Mutations in a nanobody designed against L-dopachrome isomerase

The starting design was a nanobody modelled with all three CDR loops against L-dopachrome isomerase from Marasmiineae, or possibly one domain of that protein. Measured binding data have no role here, as the structures and outcomes alike were predicted. Residues are numbered sequentially along each chain, without an antibody numbering scheme.

Target sequence: MPIIELTTNVKAPDAKAFTTALSQKSAEILGMTKYVTVTYKYDESMIFGGTYDPAFTMNVLTVLGIPTEKNAGFSQGFFEFFEKELGVPNDRGYIVFNDPGADRLGYKGTTFNIILASMPSRD

Starting nanobody: EVQLVESGGGLVQPGGSLRLSCVGSGRINYIVFMGWYRQAPGQEPEFLARIRWNGSTTYADSVKGRFTISRDLAKSTVYLQMDYLKPEDTAVYYCNARIFDLEPEAWGQGTQVTVSS

Computed backbone of the complex, before any changes:
């Protein structure tokens, strides 16, 4: 269920290979083996800190209340990946960790809180 | 893989209090719910309390008003505060958790609670 939206002024030579790698890396960083959706947007006109040097912004959407204390470790993992894969220095990007709540995520024609409430338990 | 470890059990006199802890480790970032069960010798396991991802709680009638479930998400820990303990509360207490991306529910090893004078 994590949704990753990346915008960058760095053009990936093979966009699908890049989003595959980012999806796998995101699952490792966030501790999830499936349900990681990635979009990649190339925007050559992105300006960051007054220049067009390599940069990015990213939104990381989750809905299950991951403690915010974990965000520093997530940030380190993503910045290391983008430096390695896109050549972006670790001071030229921002990551927003966003949790709108499961009642604000639509899936299967309903909301994620309804889907979670229907998951079986031993009662 | 997920591991749950209970602690805080022990011997307590009737009318006393105990606080149980359950610490989760491993792939625990996507907890749907955590809860507590107990089992006395020769008895079926009994549901006690559950706390869900959104903080909502459910209690068995047998412990409502005496037991309180709570959590510390930063420590990956769920608690069971048990007040006004009675000899019939004597049991092994188990923590469980449902993780969104994992089947089946994870279970701890249990902690013994004994209420006796």
């Amino acid at each position: 269920m994590p949704i990753i939206e990346l915008t960058t002024n760095v053009k990936a030579p093979d966009a699908k290979a890049f989003t595959t790698a980012l999806s796998q890396k995101s699952a490792e960083i966030l501790g999830m083996t499936k349900y990681v959706t990635v979009t990649y947007k190339y925007d050559e006109s992105m300006i960051f800190g007054g220049t067009y040097d390599p940069a990015f912004t990213m939104n990381v959407l989750t809905v299950l209340g991951i403690p915010t204390e974990k965000n520093a470790g997530f940030s380190q993992g993503f910045f290391e990946f983008f430096e390695k894969e896109l050549g972006v220095p670790n001071d030229r990007g921002y990551i927003v960790f966003n949790d709108p709540g499961a009642d604000r995520l639509g899936y299967k024609g309903t909301t994620f809180n309804i889907i979670l409430a229907s998951m079986p338990s031993r009662d | 893989e997920v591991q749950l470890v209970e602690s805080g059990g022990g011997l307590v006199q009737p009318g006393g209090s105990l606080r149980l802890s359950c610490v989760g480790s491993g792939r625990i970032n996507y907890i749907v719910f955590m809860g507590w069960y107990r089992q006395a010798p020769g008895q079926e396991p009994e549901f006690l309390a559950r706390i869900r991802w959104n903080g909502s709680t459910t209690y068995a009638d047998s412990v409502k008003g005496r037991f309180t479930i709570s959590r510390d998400l930063a420590k990956s820990t769920v608690y069971l505060q048990m007040d006004y303990l009675k000899p019939e509360d004597t049991a092994v207490y188990y923590c469980n958790a449902r993780i969104f991306d994992l089947e089946p529910e994870a279970w701890g090893q249990g902690t013994q609670v004994t209420v006796s004078s």

In CDR1, Arg27 rested on target Thr33, Asn29 hydrogen-bonded to target Leu30 and Lys70, and Tyr30 lay against a largely nonpolar patch. Binder Val32, Trp53 and Phe100 gathered around target Leu116. The target's C-terminal tail ran past binder Phe33, Tyr37 and Arg98, ending in a salt bridge between target Asp123 and binder Arg50. Each trial mutated the nanobody and was compared with the baseline, the best design up to that point.

Trial 1 combined p.Tyr30Gly in CDR1 with p.Leu102Glu in CDR3. Tyr30 had packed against target Met1, Pro2, Met32, Leu64 and Ile66, while Leu102 had no lasting contact. The result was superior by the score, and both mutations entered the baseline. Gly30 only grazed the target and Glu102 stayed clear of it, but binder Ile28 gained a backbone hydrogen bond with target Gly31, and Arg27 settled onto target Gly31 and Met32. Removing the ring may have let CDR1 lie closer, outweighing the lost packing, although Glu102 could also have contributed.

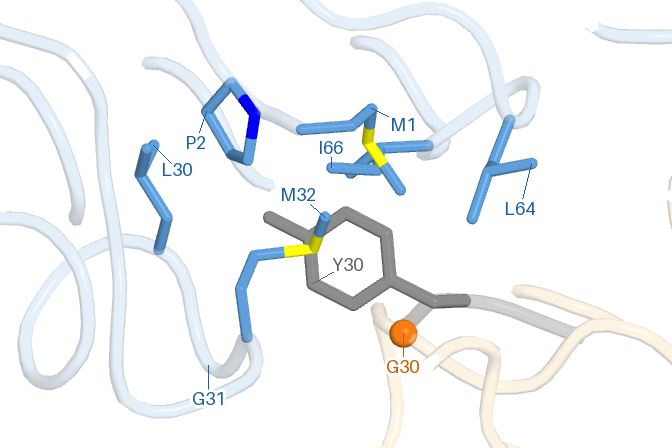
The p.Tyr30Gly site near target Met1, Pro2, Met32, Leu64 and Ile66, with the old side chain in gray, the new residue in orange and target residues in blue. These views use one predicted model apiece and draw its polar contacts as dashes; a bond that most other predictions lack is treated as absent in the text.

Trial 2 paired p.Gly30Tyr with p.Glu105Asp in CDR3. Gly30 had brushed target Gly31, Met32 and Leu64, and Glu105 had brushed target Pro120, Ser121 and Arg122. By the score, this design was far inferior. Tyr30 recovered its broad packing, yet binder Ile28 and Asn29 both lost backbone hydrogen bonds with target Gly31, and Asp105 made no stable contact. The ring seemed to fill its patch at the expense of the loop's backbone pairing.

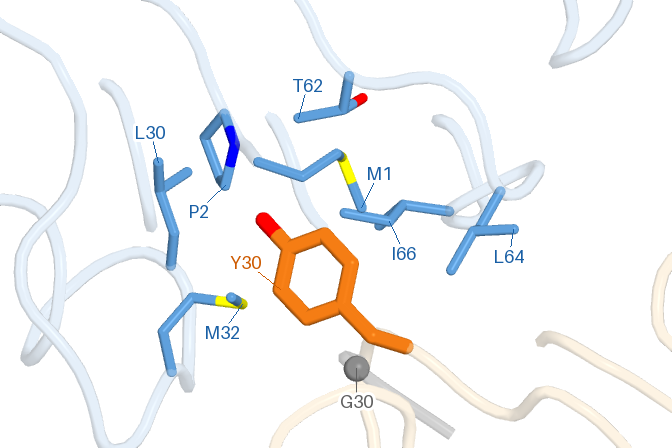
The p.Gly30Tyr mutation among target Met1, Pro2, Met32, Thr62, Leu64 and Ile66.

Trial 3 introduced p.Thr58Lys in CDR2 and p.Ile99Thr in CDR3. Thr58 had made no persistent contact, and Ile99 had lightly touched target Thr33 and Met119. The pair proved superior by the score and was carried forward. Lys58 formed a salt bridge with target Asp123, binder Arg50 gained a hydrogen bond to the backbone of target Arg122, and Thr99 merely skimmed target Met119. Another positive charge beside the acidic end of the tail is a plausible explanation, though neither mutation was tested alone.

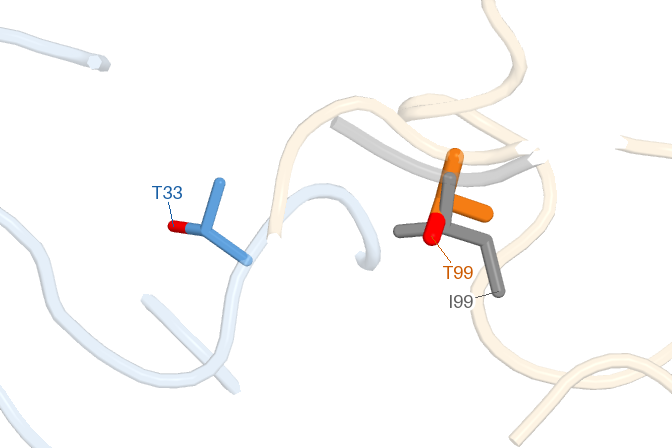
The p.Ile99Thr mutation beside target Thr33.

In trial 4, p.Gly30Ala accompanied p.Arg50Ile in CDR2. Gly30 had only slight contacts, whereas Arg50 had hydrogen-bonded to target Ser121 and Arg122 and paired with Asp123. The variant came out far inferior by the score. Ala30 packed on target Met32 and made a backbone bond with Gly31, but Ile50 scarcely reached target Ser121. Isoleucine offers neither a charge nor a side-chain hydrogen bond, so a looser hold on the tail probably mattered. The alanine's share was unclear.

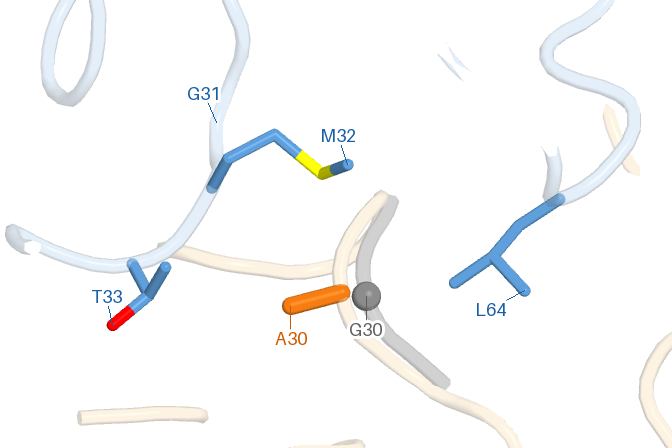
The p.Gly30Ala mutation with target Gly31, Met32, Thr33 and Leu64.

Trial 5 tested p.Gly30Asn with p.Arg98Phe in CDR3. Gly30 had skimmed the target around Met32, and Arg98 had lain against target Met119. The score placed this design far below the baseline. Asn30 packed on target Met32 and Phe98 kept the Met119 contact, but binder Tyr37 and Arg50 lost their hydrogen bonds to the backbone of target Arg122. Despite a new salt bridge from binder Glu105 to that arginine, the tail may have been less well seated.

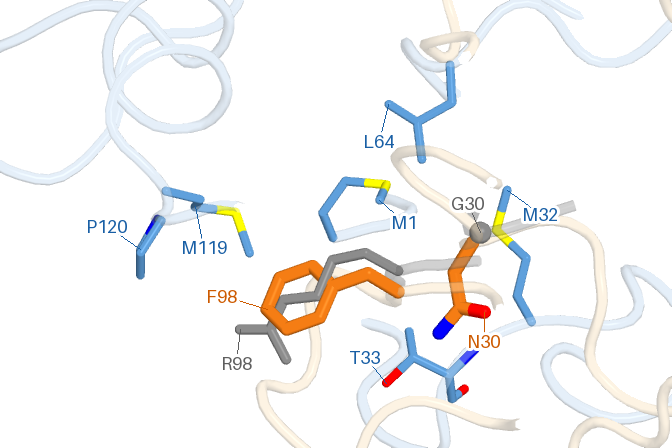
The p.Gly30Asn and p.Arg98Phe mutations with target Met1, Met32, Thr33, Leu64, Met119 and Pro120.

Trial 6 joined p.Gly30Asn to p.Phe100Met in CDR3. Gly30 had little contact, while Phe100 had packed against target Met1, Thr33, Phe112 and Met119. This combination was inferior by the score. Asn30 touched target Met32 and hydrogen-bonded to Thr33. Met100 kept target Met1 and Phe112 and added Leu64, but gave up Thr33 and Met119. A flexible chain may fill this mostly hydrophobic site less well than a ring, although the loss of glycine could equally explain the result.

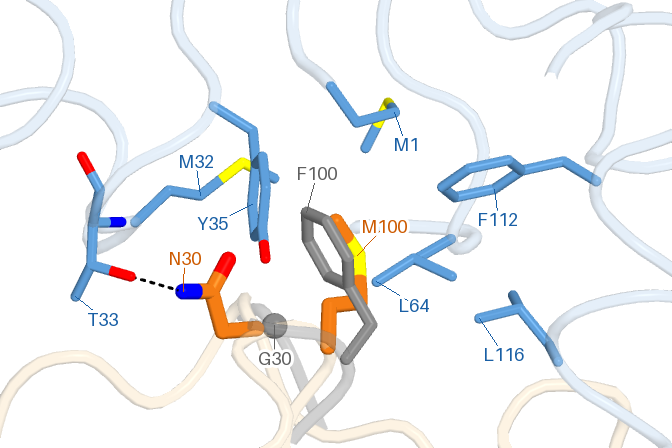
The p.Phe100Met and p.Gly30Asn mutations with target Met1, Met32, Thr33, Tyr35, Leu64 and Phe112.

Trial 7 combined p.Gly30Tyr with p.Asp101Tyr in CDR3. Both old residues had been in light contact, Gly30 with target Gly31, Met32 and Leu64, and Asp101 with target Met32, Thr33 and Lys34. The outcome was far inferior by the score. Tyr30 returned to its patch and Tyr101 packed on target Met32, while binder Asn29 lost both its packing on Met32 and its backbone bond with Gly31. The added bulk apparently displaced CDR1.

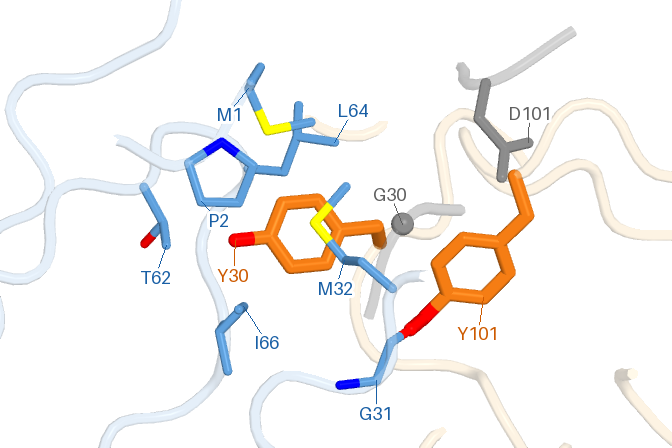
The p.Gly30Tyr and p.Asp101Tyr mutations with target Met1, Pro2, Gly31, Met32, Leu64 and Ile66.

Trial 8 made p.Asn29Met in CDR1 and p.Lys58His in CDR2. Asn29 had hydrogen-bonded to target Leu30, Gly31 and Lys70 and packed on Met32 and Ile66, and Lys58 had paired with target Asp123. Against the baseline, the design was far inferior by the score. Met29 kept the backbone bond with target Gly31 and extended its packing to Pro67, but lost the bonds to Leu30 and Lys70. His58, shorter and mostly uncharged, made no lasting contact. Extra packing seemed a poor exchange for polar contacts at both sites.

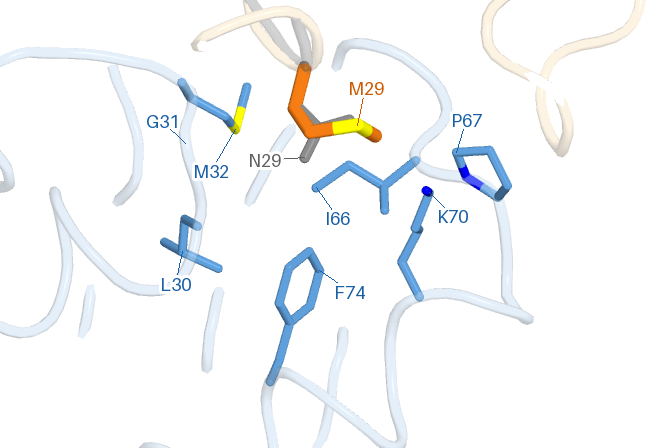
The p.Asn29Met mutation with target Leu30, Gly31, Met32, Ile66, Pro67 and Lys70.

Trial 9 brought together p.Arg52Lys in CDR2 and p.Phe100Asn. Arg52 had just reached target Leu116, Ala117 and Ser121, and Phe100 had sat among target Met1, Thr33, Phe112 and Met119. The score judged the pair inferior. Lys52 had no stable contact, and Asn100 packed only on target Leu64. A small polar amide probably left the hydrophobic site underfilled.

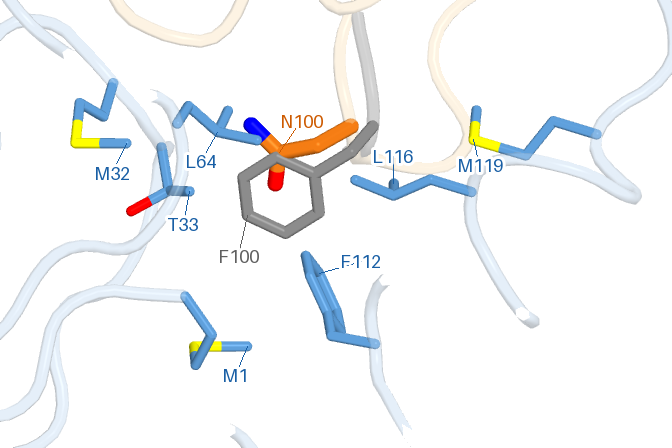
The p.Phe100Asn mutation with target Met1, Thr33, Leu64, Phe112 and Met119.

Trial 10 paired p.Arg50Lys with p.Phe100Trp. Arg50 had held target Ser121, Arg122 and Asp123, while Phe100 had occupied the site around target Phe112. The design was about level by the score, and the baseline was retained. Lys50 preserved the Ser121 hydrogen bond and the Asp123 salt bridge, though not the bond to Arg122. Trp100 left target Thr33 and added Tyr107, Ile115 and Leu116. Either both substitutions were tolerated because they conserved charge and aromatic character, or a gain at one site offset a loss at the other.

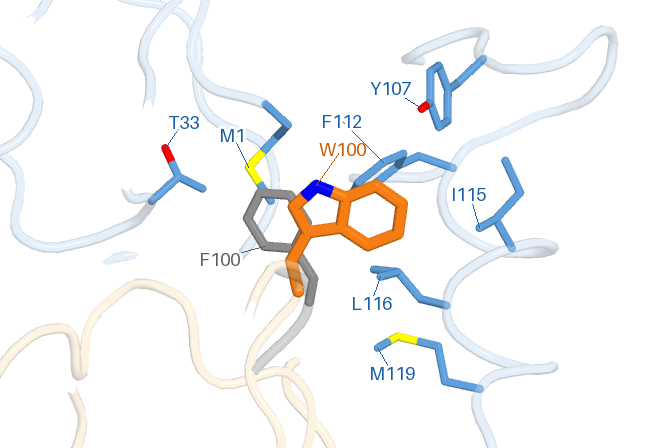
The p.Phe100Trp mutation with target Met1, Tyr107, Phe112, Ile115, Leu116 and Met119.

Trial 11 altered CDR1 with p.Arg27Asn and p.Gly30Ile. Arg27 had stretched along target Gly31, Met32, Thr33 and Lys34, and Gly30 had lightly touched the start of that segment. This variant was far inferior by the score. Asn27 only brushed target Gly31 and Thr33. Ile30 packed on target Met32 and Leu64, but binder Asn29 lost its backbone bond with Gly31, and binder Val32 came off target Leu116. Shortening one side chain while adding a branched one may have unseated the loop.

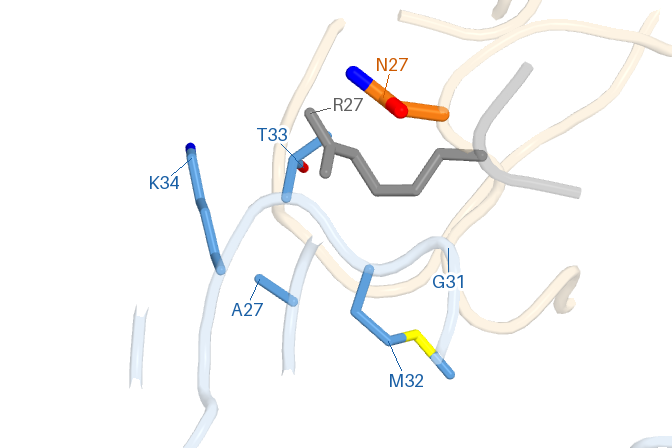
The p.Arg27Asn mutation with target Gly31, Met32, Thr33 and Lys34.

Trial 12 applied p.Arg27Trp and p.Asn29Ser. Arg27 had covered target Gly31 through Lys34, and Asn29 had linked target Leu30, Gly31 and Lys70 by hydrogen bonds. By the score, the result fell far short of the baseline. Trp27 packed on target Gly31 alone. Ser29 retained target Leu30 and Ile66 but lost Gly31, Met32 and Lys70. A rigid ring probably could not follow the target loop as arginine did, and serine seemed too short to replace the amide.

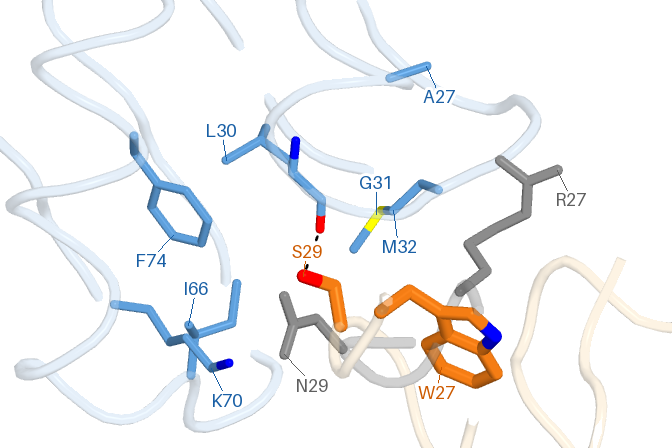
The p.Asn29Ser and p.Arg27Trp mutations with target Leu30, Gly31, Met32, Ile66 and Lys70.

Trial 13 combined p.Gly30Tyr with p.Arg50Lys. Gly30 had sat lightly by target Gly31, Met32 and Leu64, and Arg50 had gripped the tail from Ser121 to Asp123. The design was far inferior by the score. Lys50 again kept target Ser121 and Asp123. Tyr30 packed widely, but binder Arg27 lost target Met32 and Lys34, and Asn29 lost its backbone bond with Gly31. Since Lys50 had appeared in a level design in trial 10, the tyrosine was the likelier cause.

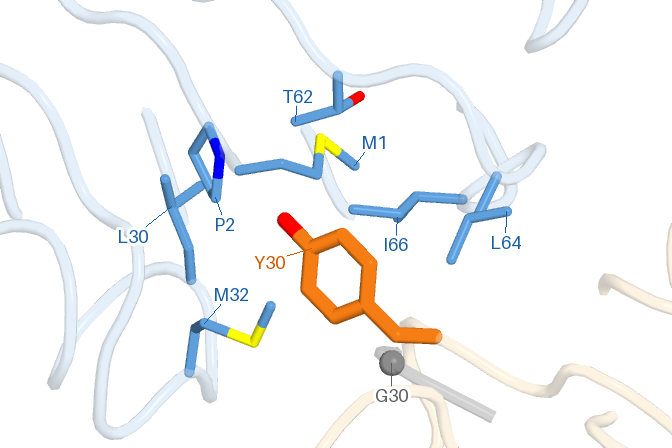
The p.Gly30Tyr mutation beside target Met1, Pro2, Leu30, Met32, Leu64 and Ile66.

Trial 14 put p.Gly30Tyr alongside p.Arg50Asn, replacing the glycine that grazed target Met32 and the arginine that paired with target Asp123. Once more the score marked the variant as far inferior. Tyr30 regained its patch as binder Asn29 lost its backbone bond with target Gly31. The short, neutral Asn50 made only faint contact with target Ser121. Both CDR1 and the hold on the tail appeared to suffer.

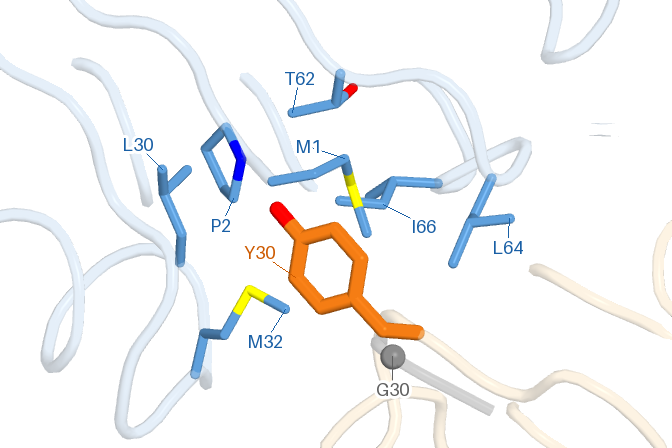
The p.Gly30Tyr mutation against target Met1, Pro2, Met32, Thr62, Leu64 and Ile66.

Trial 15 introduced p.Ile28Thr and p.Met34Ser in CDR1. Ile28 had slight contact with target Gly31 and Lys70, and Met34 had no steady contact. These mutations were together superior by the score and joined the baseline. Thr28 touched the same residues just as lightly, Ser34 stayed off the target, and the backbone of framework Leu73 in the binder gained a hydrogen bond to target Lys70. The contacts explain little here, though a small shift in the loop's position is possible.

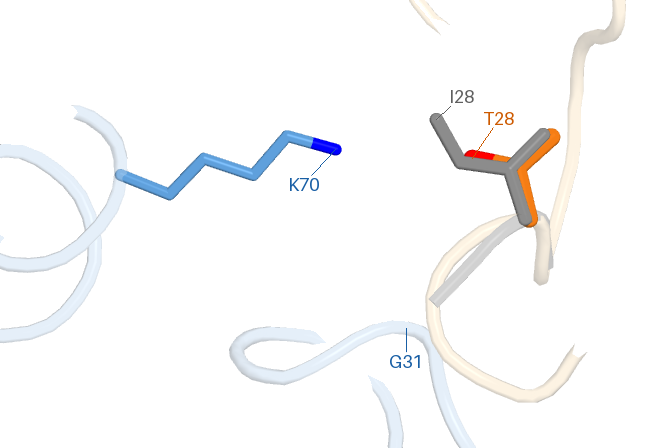
The p.Ile28Thr mutation near target Gly31 and Lys70.

Trial 16 tested p.Lys58Trp with p.Glu105Asp. Lys58 had formed a salt bridge with target Asp123, and Glu105 had skimmed target Pro120 through Arg122. The pair was inferior by the score. Asp105 made a salt bridge with target Arg122, but Trp58 hardly touched Asp123, and binder Phe33 and Tyr37 lost their packing on target Ser121 and Arg122, respectively. The new charge pair apparently did not make up for the lost one and the reduced packing.

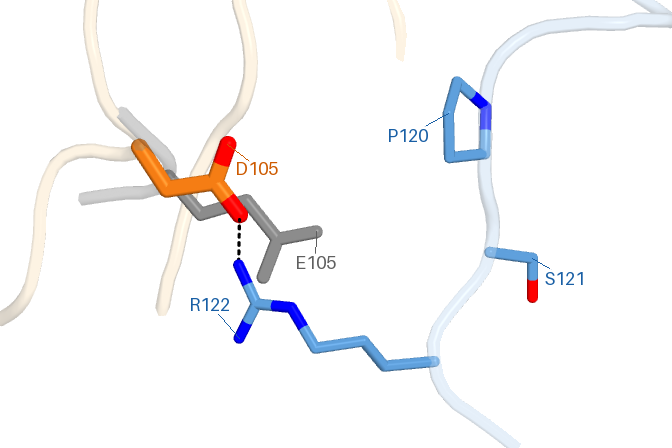
The p.Glu105Asp mutation with target Pro120, Ser121 and Arg122.

The best design overall came from trial 15 and carried p.Ile28Thr, p.Tyr30Gly, p.Met34Ser, p.Thr58Lys, p.Ile99Thr and p.Leu102Glu. It was far superior to the starting design by the score, and its interface was predicted with confidence.

Final nanobody: EVQLVESGGGLVQPGGSLRLSCVGSGRTNGIVFSGWYRQAPGQEPEFLARIRWNGSTKYADSVKGRFTISRDLAKSTVYLQMDYLKPEDTAVYYCNARTFDEEPEAWGQGTQVTVSS

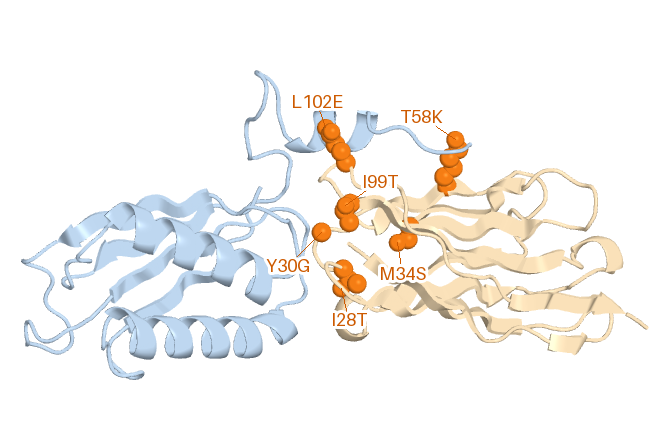
The whole final complex, with the target in pale blue, the binder in pale orange and the side chains that differ from the start as orange spheres.

Because mutations always came in pairs, preferences at single positions remain inferences. Along target Leu30 to Lys34, the predictions favored a close-fitting CDR1, with a long, flexible Arg27, an Asn29 that bonded to target Leu30, Gly31 and Lys70, and glycine at binder position 30. Every design that replaced this glycine was inferior, whether with alanine, asparagine, isoleucine or tyrosine. Around target Phe112 and Leu116, they favored an aromatic residue at binder position 100, either phenylalanine or possibly tryptophan, over methionine or asparagine. Binder Val32 and Trp53 also packed on target Leu116 but were never varied.

At the target's tail, the predictions favored long, positively charged side chains at binder positions 50 and 58, both reaching Asp123, with Arg98 retained beside target Met119 and Pro120. The changes they disfavored were those that neutralized these charges, shrank the aromatic residue at position 100, or added packing in CDR1 at the cost of its hydrogen bonds.